User: The target is a DNA ligase from an unclassified Caudoviricetes phage, possibly just one domain: MNLFSIAKKKQTEEIVQDDNSRKIYELINRRRRQMLIHSIIYYRLDANIIDDTTFNVWGRELLDLQTKYPEISKMVPMYEAFKNWDATTGYDLPMTNNHDIEVAKMLIKYEEVKNEK

The starting design is a 92-residue minibinder: MKYDDEFFDEEDLDDLKEEIDILLIAMDEMAKENDISLEDRMEIFVDLLYVMSESKEELKKMLKIFEKRIENLSDEVKKYIYEYLQKVEDIN

Predicted structure:
């Protein structure tokens, strides 16, 4: 491992370590998960839990964060899926992971139980 | 004095407790509908809590309420929730 590789790794860790960077990292991650799960609900499971306004506001927020903080955005999970995403629809997101589909199904079940109570 | 910003507001906690109670019913009903292992169901459940929460602090509140609700469950489930809480705190 050369000195250049060590210096680059340390710079990445320092970005993630400061309080503001950690907050941006977490928010990007949260919005990516939310966009993906609600896209699965809408496009694969034919249900709708959050309204279009909420989905669009969250999507806009995510795009703005990714544009303003590109170095942090690259470190957050699902970067490849979201780097060229334009927030107009969730249709092109990677909606085939069984774990993510089961998360979406449980949220739908939660809403069904909530409405019966 | 009457209000402590470092502790949960009781009204907010009551809303979260209701959400967790509904989620427990939903989780039980889904366990009847599919063949997913307990470990995989726990992973799905904590990710769902993450998706539903509006902040790291709300997620921690939800997980602590869930932990108390499952006191009768196996030590393995409790350990999983505790380990996940530690990950949430490390992310900040």
């Amino acid at each position: 491992m050369n000195l250049f590789s060590i210096a680059k790794k340390k710079q990445t860790e320092e970005i993630v370590q400061d309080d503001n960077s950690r907050k941006i990292y977490e928010l990007i991650n949260r919005r990516r998960r939310q966009m993906l799960i609600h896209s699965i609900i809408y496009y694969r499971l034919d249900a709708n839990i959050i309204d279009d306004t909420t989905f669009n506001v969250w999507g806009r927020e995510l795009l703005d964060l990714q544009t303003k903080y590109p170095e942090i955005s690259k470190m957050v999970p699902m970067y490849e899926a979201f780097k060229n995403w334009d927030a107009t629809t969730g249709y092109d997101l990677p909606m085939t992971n069984n774990h993510d589909i089961e998360v979406a199904k449980m949220l739908i079940k939660y809403e069904e139980v909530k409405n019966e109570k | 004095m009457k209000y402590d910003d470092e502790f949960f507001d009781e009204e907010d906690l009551d809303d979260l407790k209701e959400e967790i109670d509904i989620l427990l019913i939903a989780m039980d009903e889904m366990a009847k509908e599919n063949d997913i292992s307990l470990e995989d169901r726990m992973e799905i459940f904590v990710d769902l809590l993450y998706v539903m929460s509006e902040s790291k602090e709300e997620l921690k509140k939800m997980l602590k309420i869930f932990e108390k609700r499952i006191e009768n469950l196996s030590d393995e489930v409790k350990k999983y929730i505790y380990e996940y809480l530690q990950k949430v705190e490390d992310i900040n």

Where does it sit?

Reply: Binder helices 1 and 2 cover a helical target surface running from His99 to Lys114. The end of helix 2 and the following loop also reach the target's Glu26 to Ile37. All structures and binding outcomes here are computed predictions, not measurements.

User: What does Lys56Pro do in binder helix 3?

Reply: Predicted binding is essentially unchanged. Lysine grazes target Arg30, whereas proline rests against target Glu26, and binder Tyr50 loses its hydrogen bond to that residue's backbone. The starting design remains the running best.

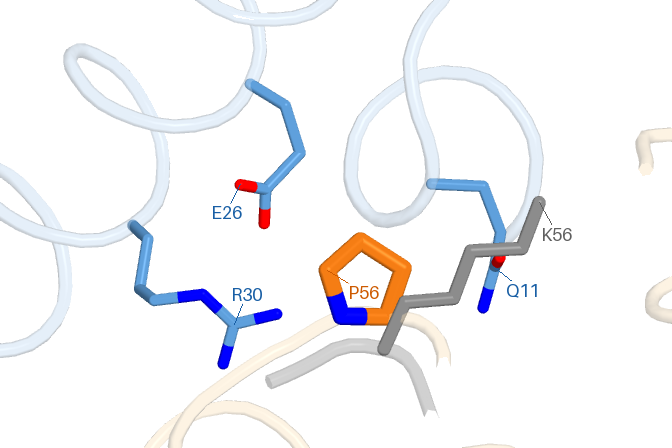
Lys56Pro near Glu26 and Arg30, with the old side chain gray, the new one orange and target residues blue. These views use one predicted model apiece and draw its polar contacts as dashes; only those that persist from model to model count as bonds in the text.

User: And Leu23Tyr in helix 1 with Glu43Asn in helix 2?

Reply: Predicted affinity decreases sharply. Position 23 still meets target Tyr110 and position 43 still skims target His99, but the binder shifts, losing contacts with target Lys105, Val103 and Arg33. This step cannot separate the two replacements.

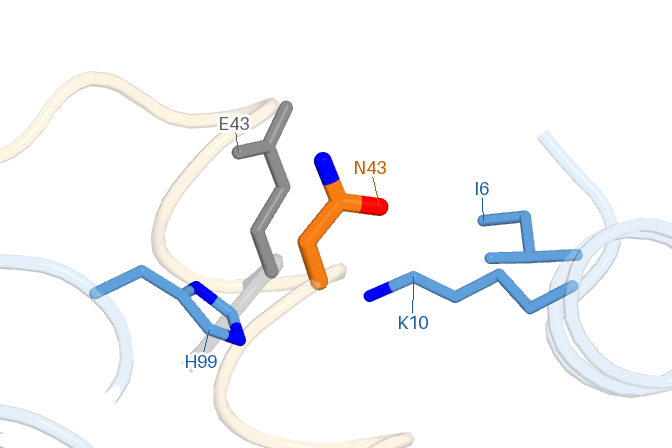
Glu43Asn with target Ile6, Lys10 and His99.

User: What about Ser53Gly, in the loop after helix 2?

Reply: It ranks worse. Serine hydrogen-bonds to target Arg30 through both backbone and side chain, while glycine keeps only the backbone bond. The missing hydroxyl probably matters, and glycine may also loosen the loop.

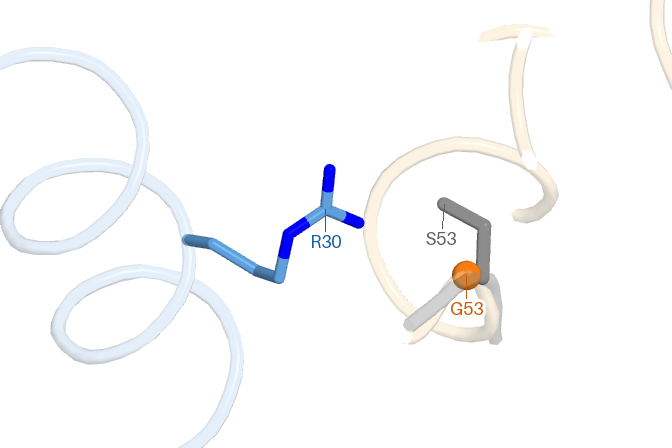
Ser53Gly beside target Arg30.

User: How does Glu33Gln in helix 1 fare with Glu54Tyr in the loop?

Reply: The pair gives a predicted loss. Neutral glutamine gives up the salt bridge to target Lys109, while position 54 trades a faint touch of target Arg30 for contact with target Trp58. The lost charge pair is a plausible cause, though not isolated.

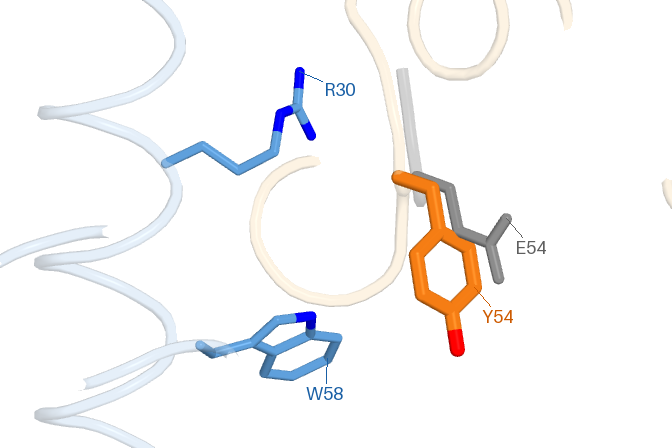
Glu54Tyr with target Arg30 and Trp58.

User: What happens with Ile91Phe in helix 4?

Reply: Predicted affinity holds about level. Neither side chain makes lasting contact with the target, so the ring adds nothing to the interface.

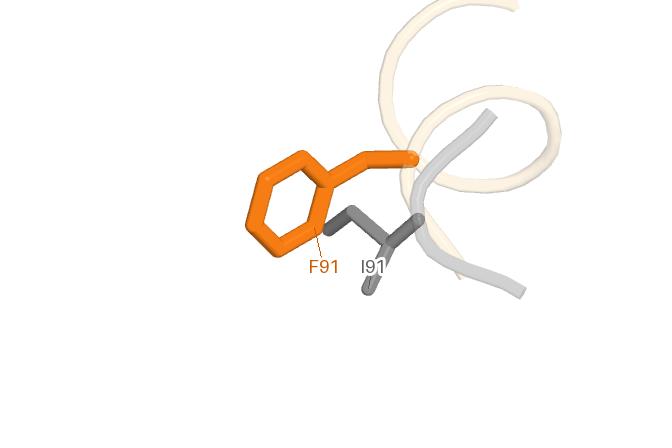
Ile91Phe, with the old binder overlaid on the new pose and no target residue close enough to draw.

User: And Glu43Asn alone?

Reply: It ranks about the same, with either residue only brushing target His99. The charge seems dispensable, which points to Leu23Tyr, alone or in combination, for the earlier large loss. Tyrosine may be too bulky beside target Tyr110.

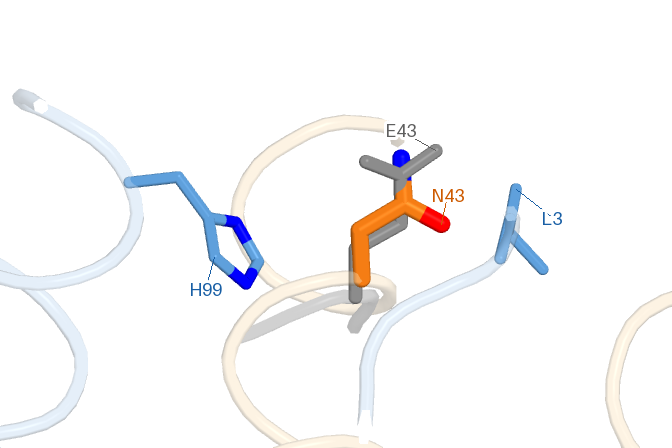
Glu43Asn with target Leu3 and His99.

User: What about Ile22Val and Glu29Leu, both in helix 1?

Reply: Predicted binding is reduced. Valine keeps isoleucine's contacts with target Tyr110, Val113 and Lys114, and adds Lys117. Leucine cannot form glutamate's salt bridge to target Lys109, which may be the greater cost.

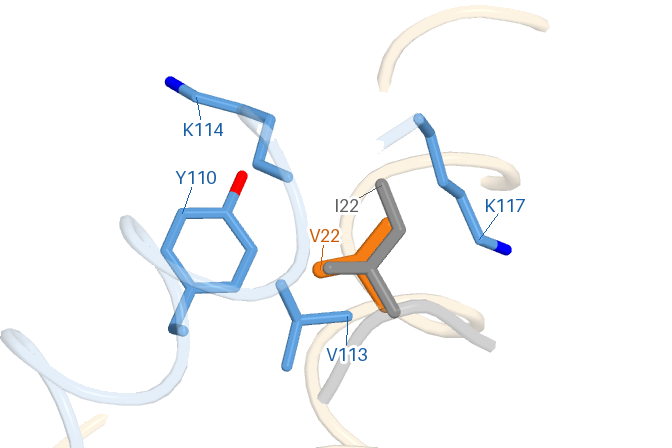
Ile22Val among target Tyr110, Val113, Lys114 and Lys117.

User: Does Ile36Asn, in the loop after helix 1, matter?

Reply: There is no clear predicted change. Isoleucine lies against target Glu102 and asparagine hardly reaches it, so this contact seems to contribute little.

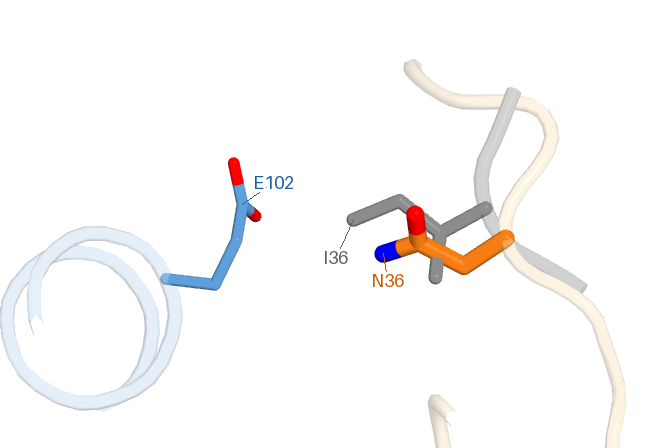
Ile36Asn beside target Glu102.

User: And Asp47Gln in helix 2 with Ile91Val?

Reply: The design ranks worse. Position 47 stays against target Val103 but switches its hydrogen bond from target His99 to Arg33, while binder Asp40 picks up His99. Position 91 remains clear of the target, making Asp47Gln the likelier cause.

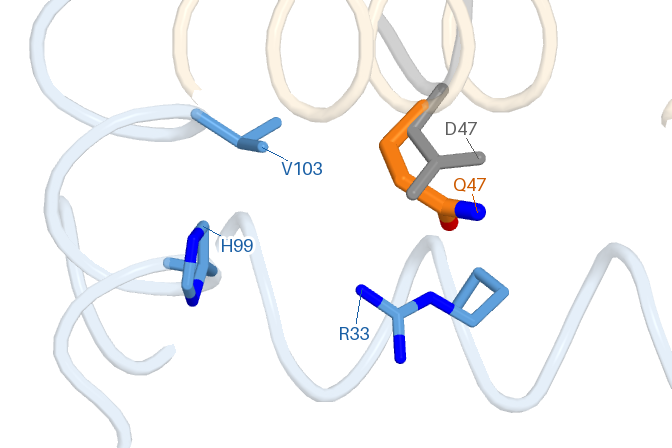
Asp47Gln with target Arg33, His99 and Val103.

User: What comes of Ala26Phe in helix 1 with Glu43Ile?

Reply: A large predicted loss. Phenylalanine adds target Val113 to alanine's contact with Lys109, but the binder moves: its Ile22 leaves target Tyr110 and Lys114, and its Ile25 leaves Val113. Position 43 still just skims target His99. The ring may wedge helix 1 away, though neither replacement is isolated.

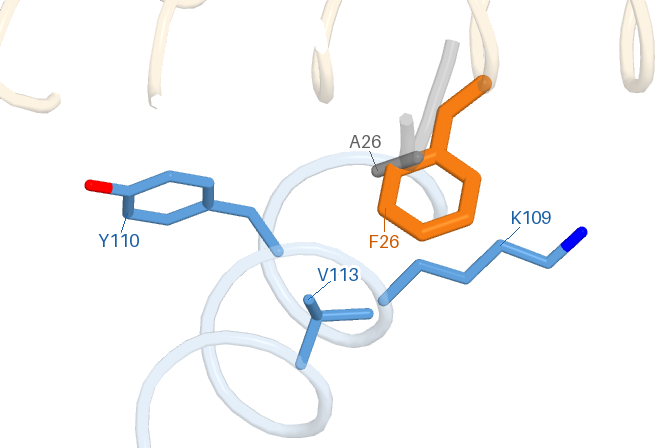
Ala26Phe with target Lys109, Tyr110 and Val113.

User: What about reversing a charge in helix 1 with Glu19Lys?

Reply: Predicted binding is about the same. Both residues lean on target Tyr110, presumably through their carbon chains, whatever the charge.

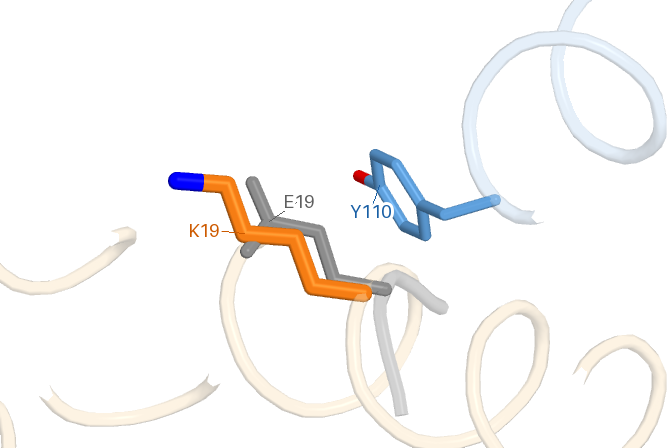
Glu19Lys beside target Tyr110.

User: And Glu29Leu with Leu48Met in helix 2?

Reply: Predicted affinity decreases steeply. The salt bridge from position 29 to target Lys109 becomes a simple packing contact. Methionine keeps target Met106 and Leu107 but loses Val103, and binder Tyr50 drops its bond to the target's Glu26 backbone. Branched leucine may fill this hydrophobic patch better, but either replacement could contribute.

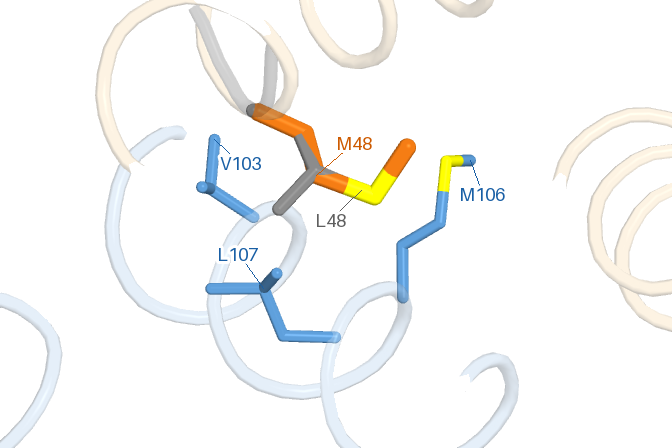
Leu48Met facing target Val103, Met106 and Leu107.

User: How about Phe45Ile in helix 2 with Ser55Pro in the loop?

Reply: Predicted binding is reduced. Their light contacts, with target Met106 and Arg30 respectively, disappear. Binder Tyr50 and Val51 also leave target Arg33, and binder Met30 trades target Lys109 for Glu102. A new salt bridge from binder Glu54 to target Arg31 apparently does not compensate.

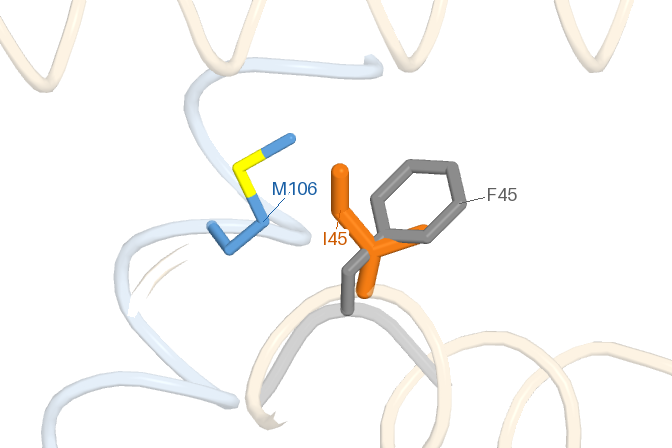
Phe45Ile near target Met106.

User: What does Asn92Leu do at the binder's C-terminus?

Reply: Predicted affinity increases, and this becomes the running best. Asparagine grazes target Arg22 and leucine has no persistent target contact, so the contacts do not explain the gain.

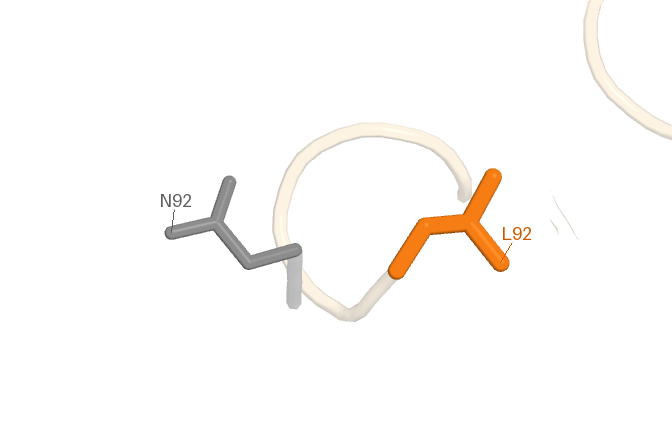
Asn92Leu, with the old binder overlaid on the new pose and no target residue near enough to draw.

User: On that design, what about Lys56Pro with Leu59Tyr, both in helix 3?

Reply: Predicted binding is improved, and both replacements join the running best. Proline again meets target Glu26, while position 59 stays off the target. Binder Leu23 and Phe45 now press against target Met106, and binder Ala26 against Tyr110. Binder Asp47 loses its Val103 contact and a salt bridge to target Arg33, but escapes the like charge of target Asp100. Since Lys56Pro alone was neutral on the starting design, Tyr59 may help indirectly, perhaps together with proline.

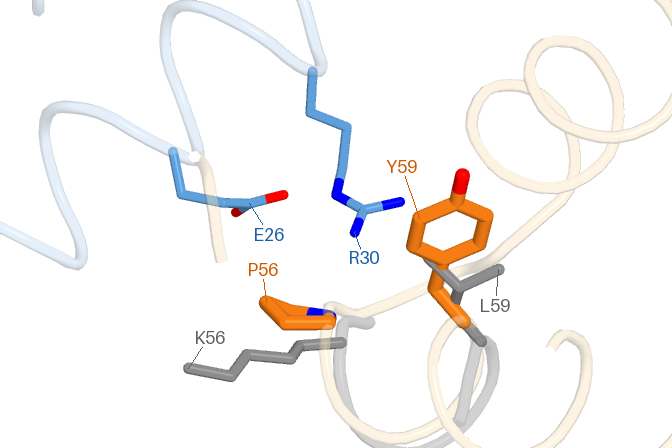
Lys56Pro, from the step with Leu59Tyr, near target Glu26 and Arg30.

User: And Glu43Ala?

Reply: It ranks worse. Both residues only brush target His99, so the contacts offer no explanation. Given that asparagine was tolerated earlier, a polar side chain may suit this position.

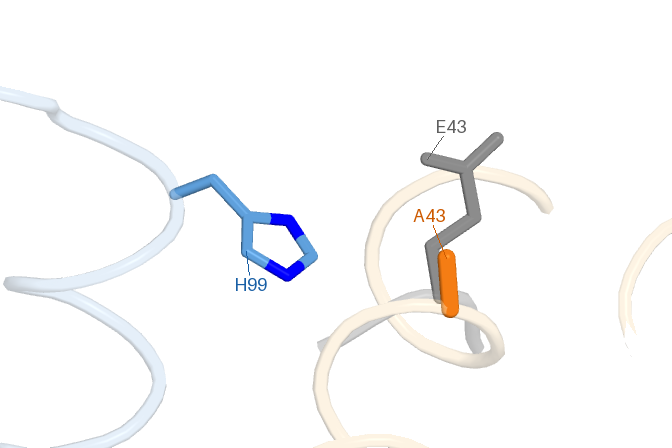
Glu43Ala near target His99.

User: What about Asp47Glu with Ile91Phe?

Reply: Predicted affinity decreases. Glutamate keeps the hydrogen bond to target His99 and lies closer against it. Phenylalanine settles against target Tyr25 and Asn29, where isoleucine skimmed Glu26 and Asn29, but binder Leu23 loses target Met106. Ile91Phe was neutral earlier, suggesting that the longer residue 47 fits poorly, although position 91 now reaches the target too.

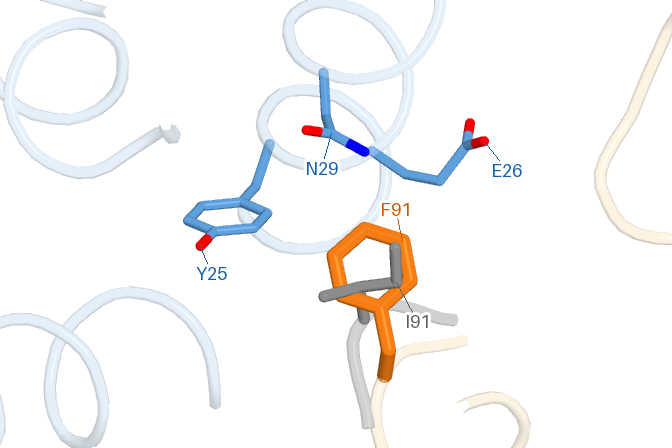
Ile91Phe with target Tyr25, Glu26 and Asn29.

User: And Ile22Phe with Arg41Ala in helix 2?

Reply: Predicted binding is roughly unchanged, so neither is kept. Phenylalanine retains target Tyr110 but exchanges Val113 and Lys114 for Lys117, while position 41 still grazes target Met106. Gains and losses elsewhere may offset each other.

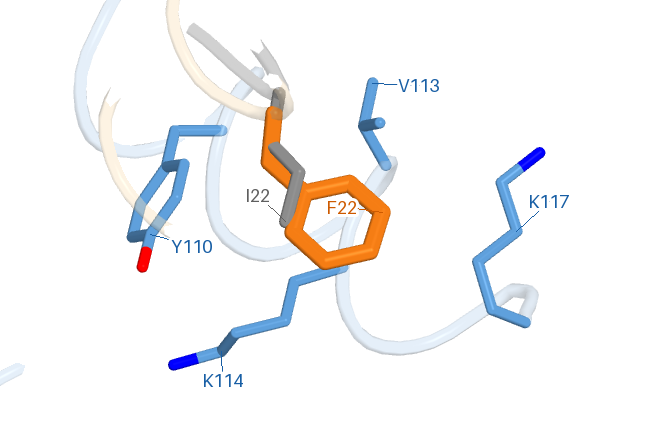
Ile22Phe with target Tyr110, Val113, Lys114 and Lys117.

User: Which design is best overall?

Reply: The one carrying Lys56Pro, Leu59Tyr and Asn92Leu. It ranks better than the start and has a confidently predicted interface.

Its sequence is: MKYDDEFFDEEDLDDLKEEIDILLIAMDEMAKENDISLEDRMEIFVDLLYVMSESPEEYKKMLKIFEKRIENLSDEVKKYIYEYLQKVEDIL

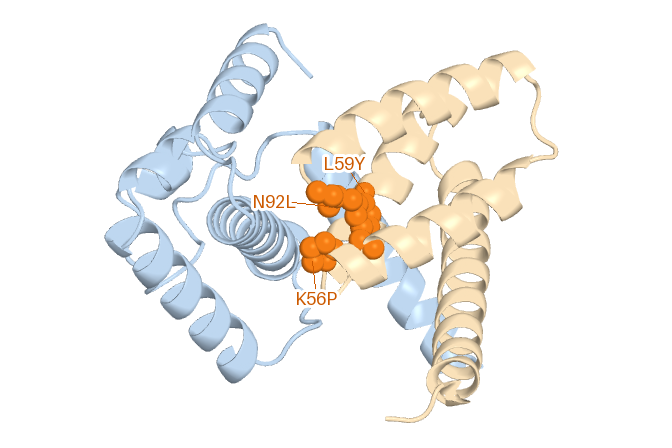
The final complex, with the target pale blue, the binder pale orange and the side chains that differ from the start as orange spheres.

User: What does this target want from a binder?

Reply: The predictions favor hydrophobic cover for target Val103, Met106, Leu107, Tyr110 and Val113, supplied by binder Ile22, Leu23, Ile25, Met27, Met30, Ile44, Phe45, Leu48 and Met52, with a small residue at 26. Several of these are never varied, so their importance is inferred from contacts.

Around that core, they favor binder glutamates at 29 and 33 near target Lys109, although only Glu33 keeps its salt bridge in the final model. They also favor a short Asp47 bonding to target His99, a polar residue at 43, and Tyr50 and Ser53 hydrogen-bonding around target Glu26, Asn29 and Arg30.

Binder positions 19 and 36 appear tolerant, and the predicted gains come from changes outside the core. The predictions argue against removing the Ser53 hydroxyl and, from paired replacements only, against aromatic rings at 23 or 26, methionine at 48, and neutralizing the glutamates facing Lys109.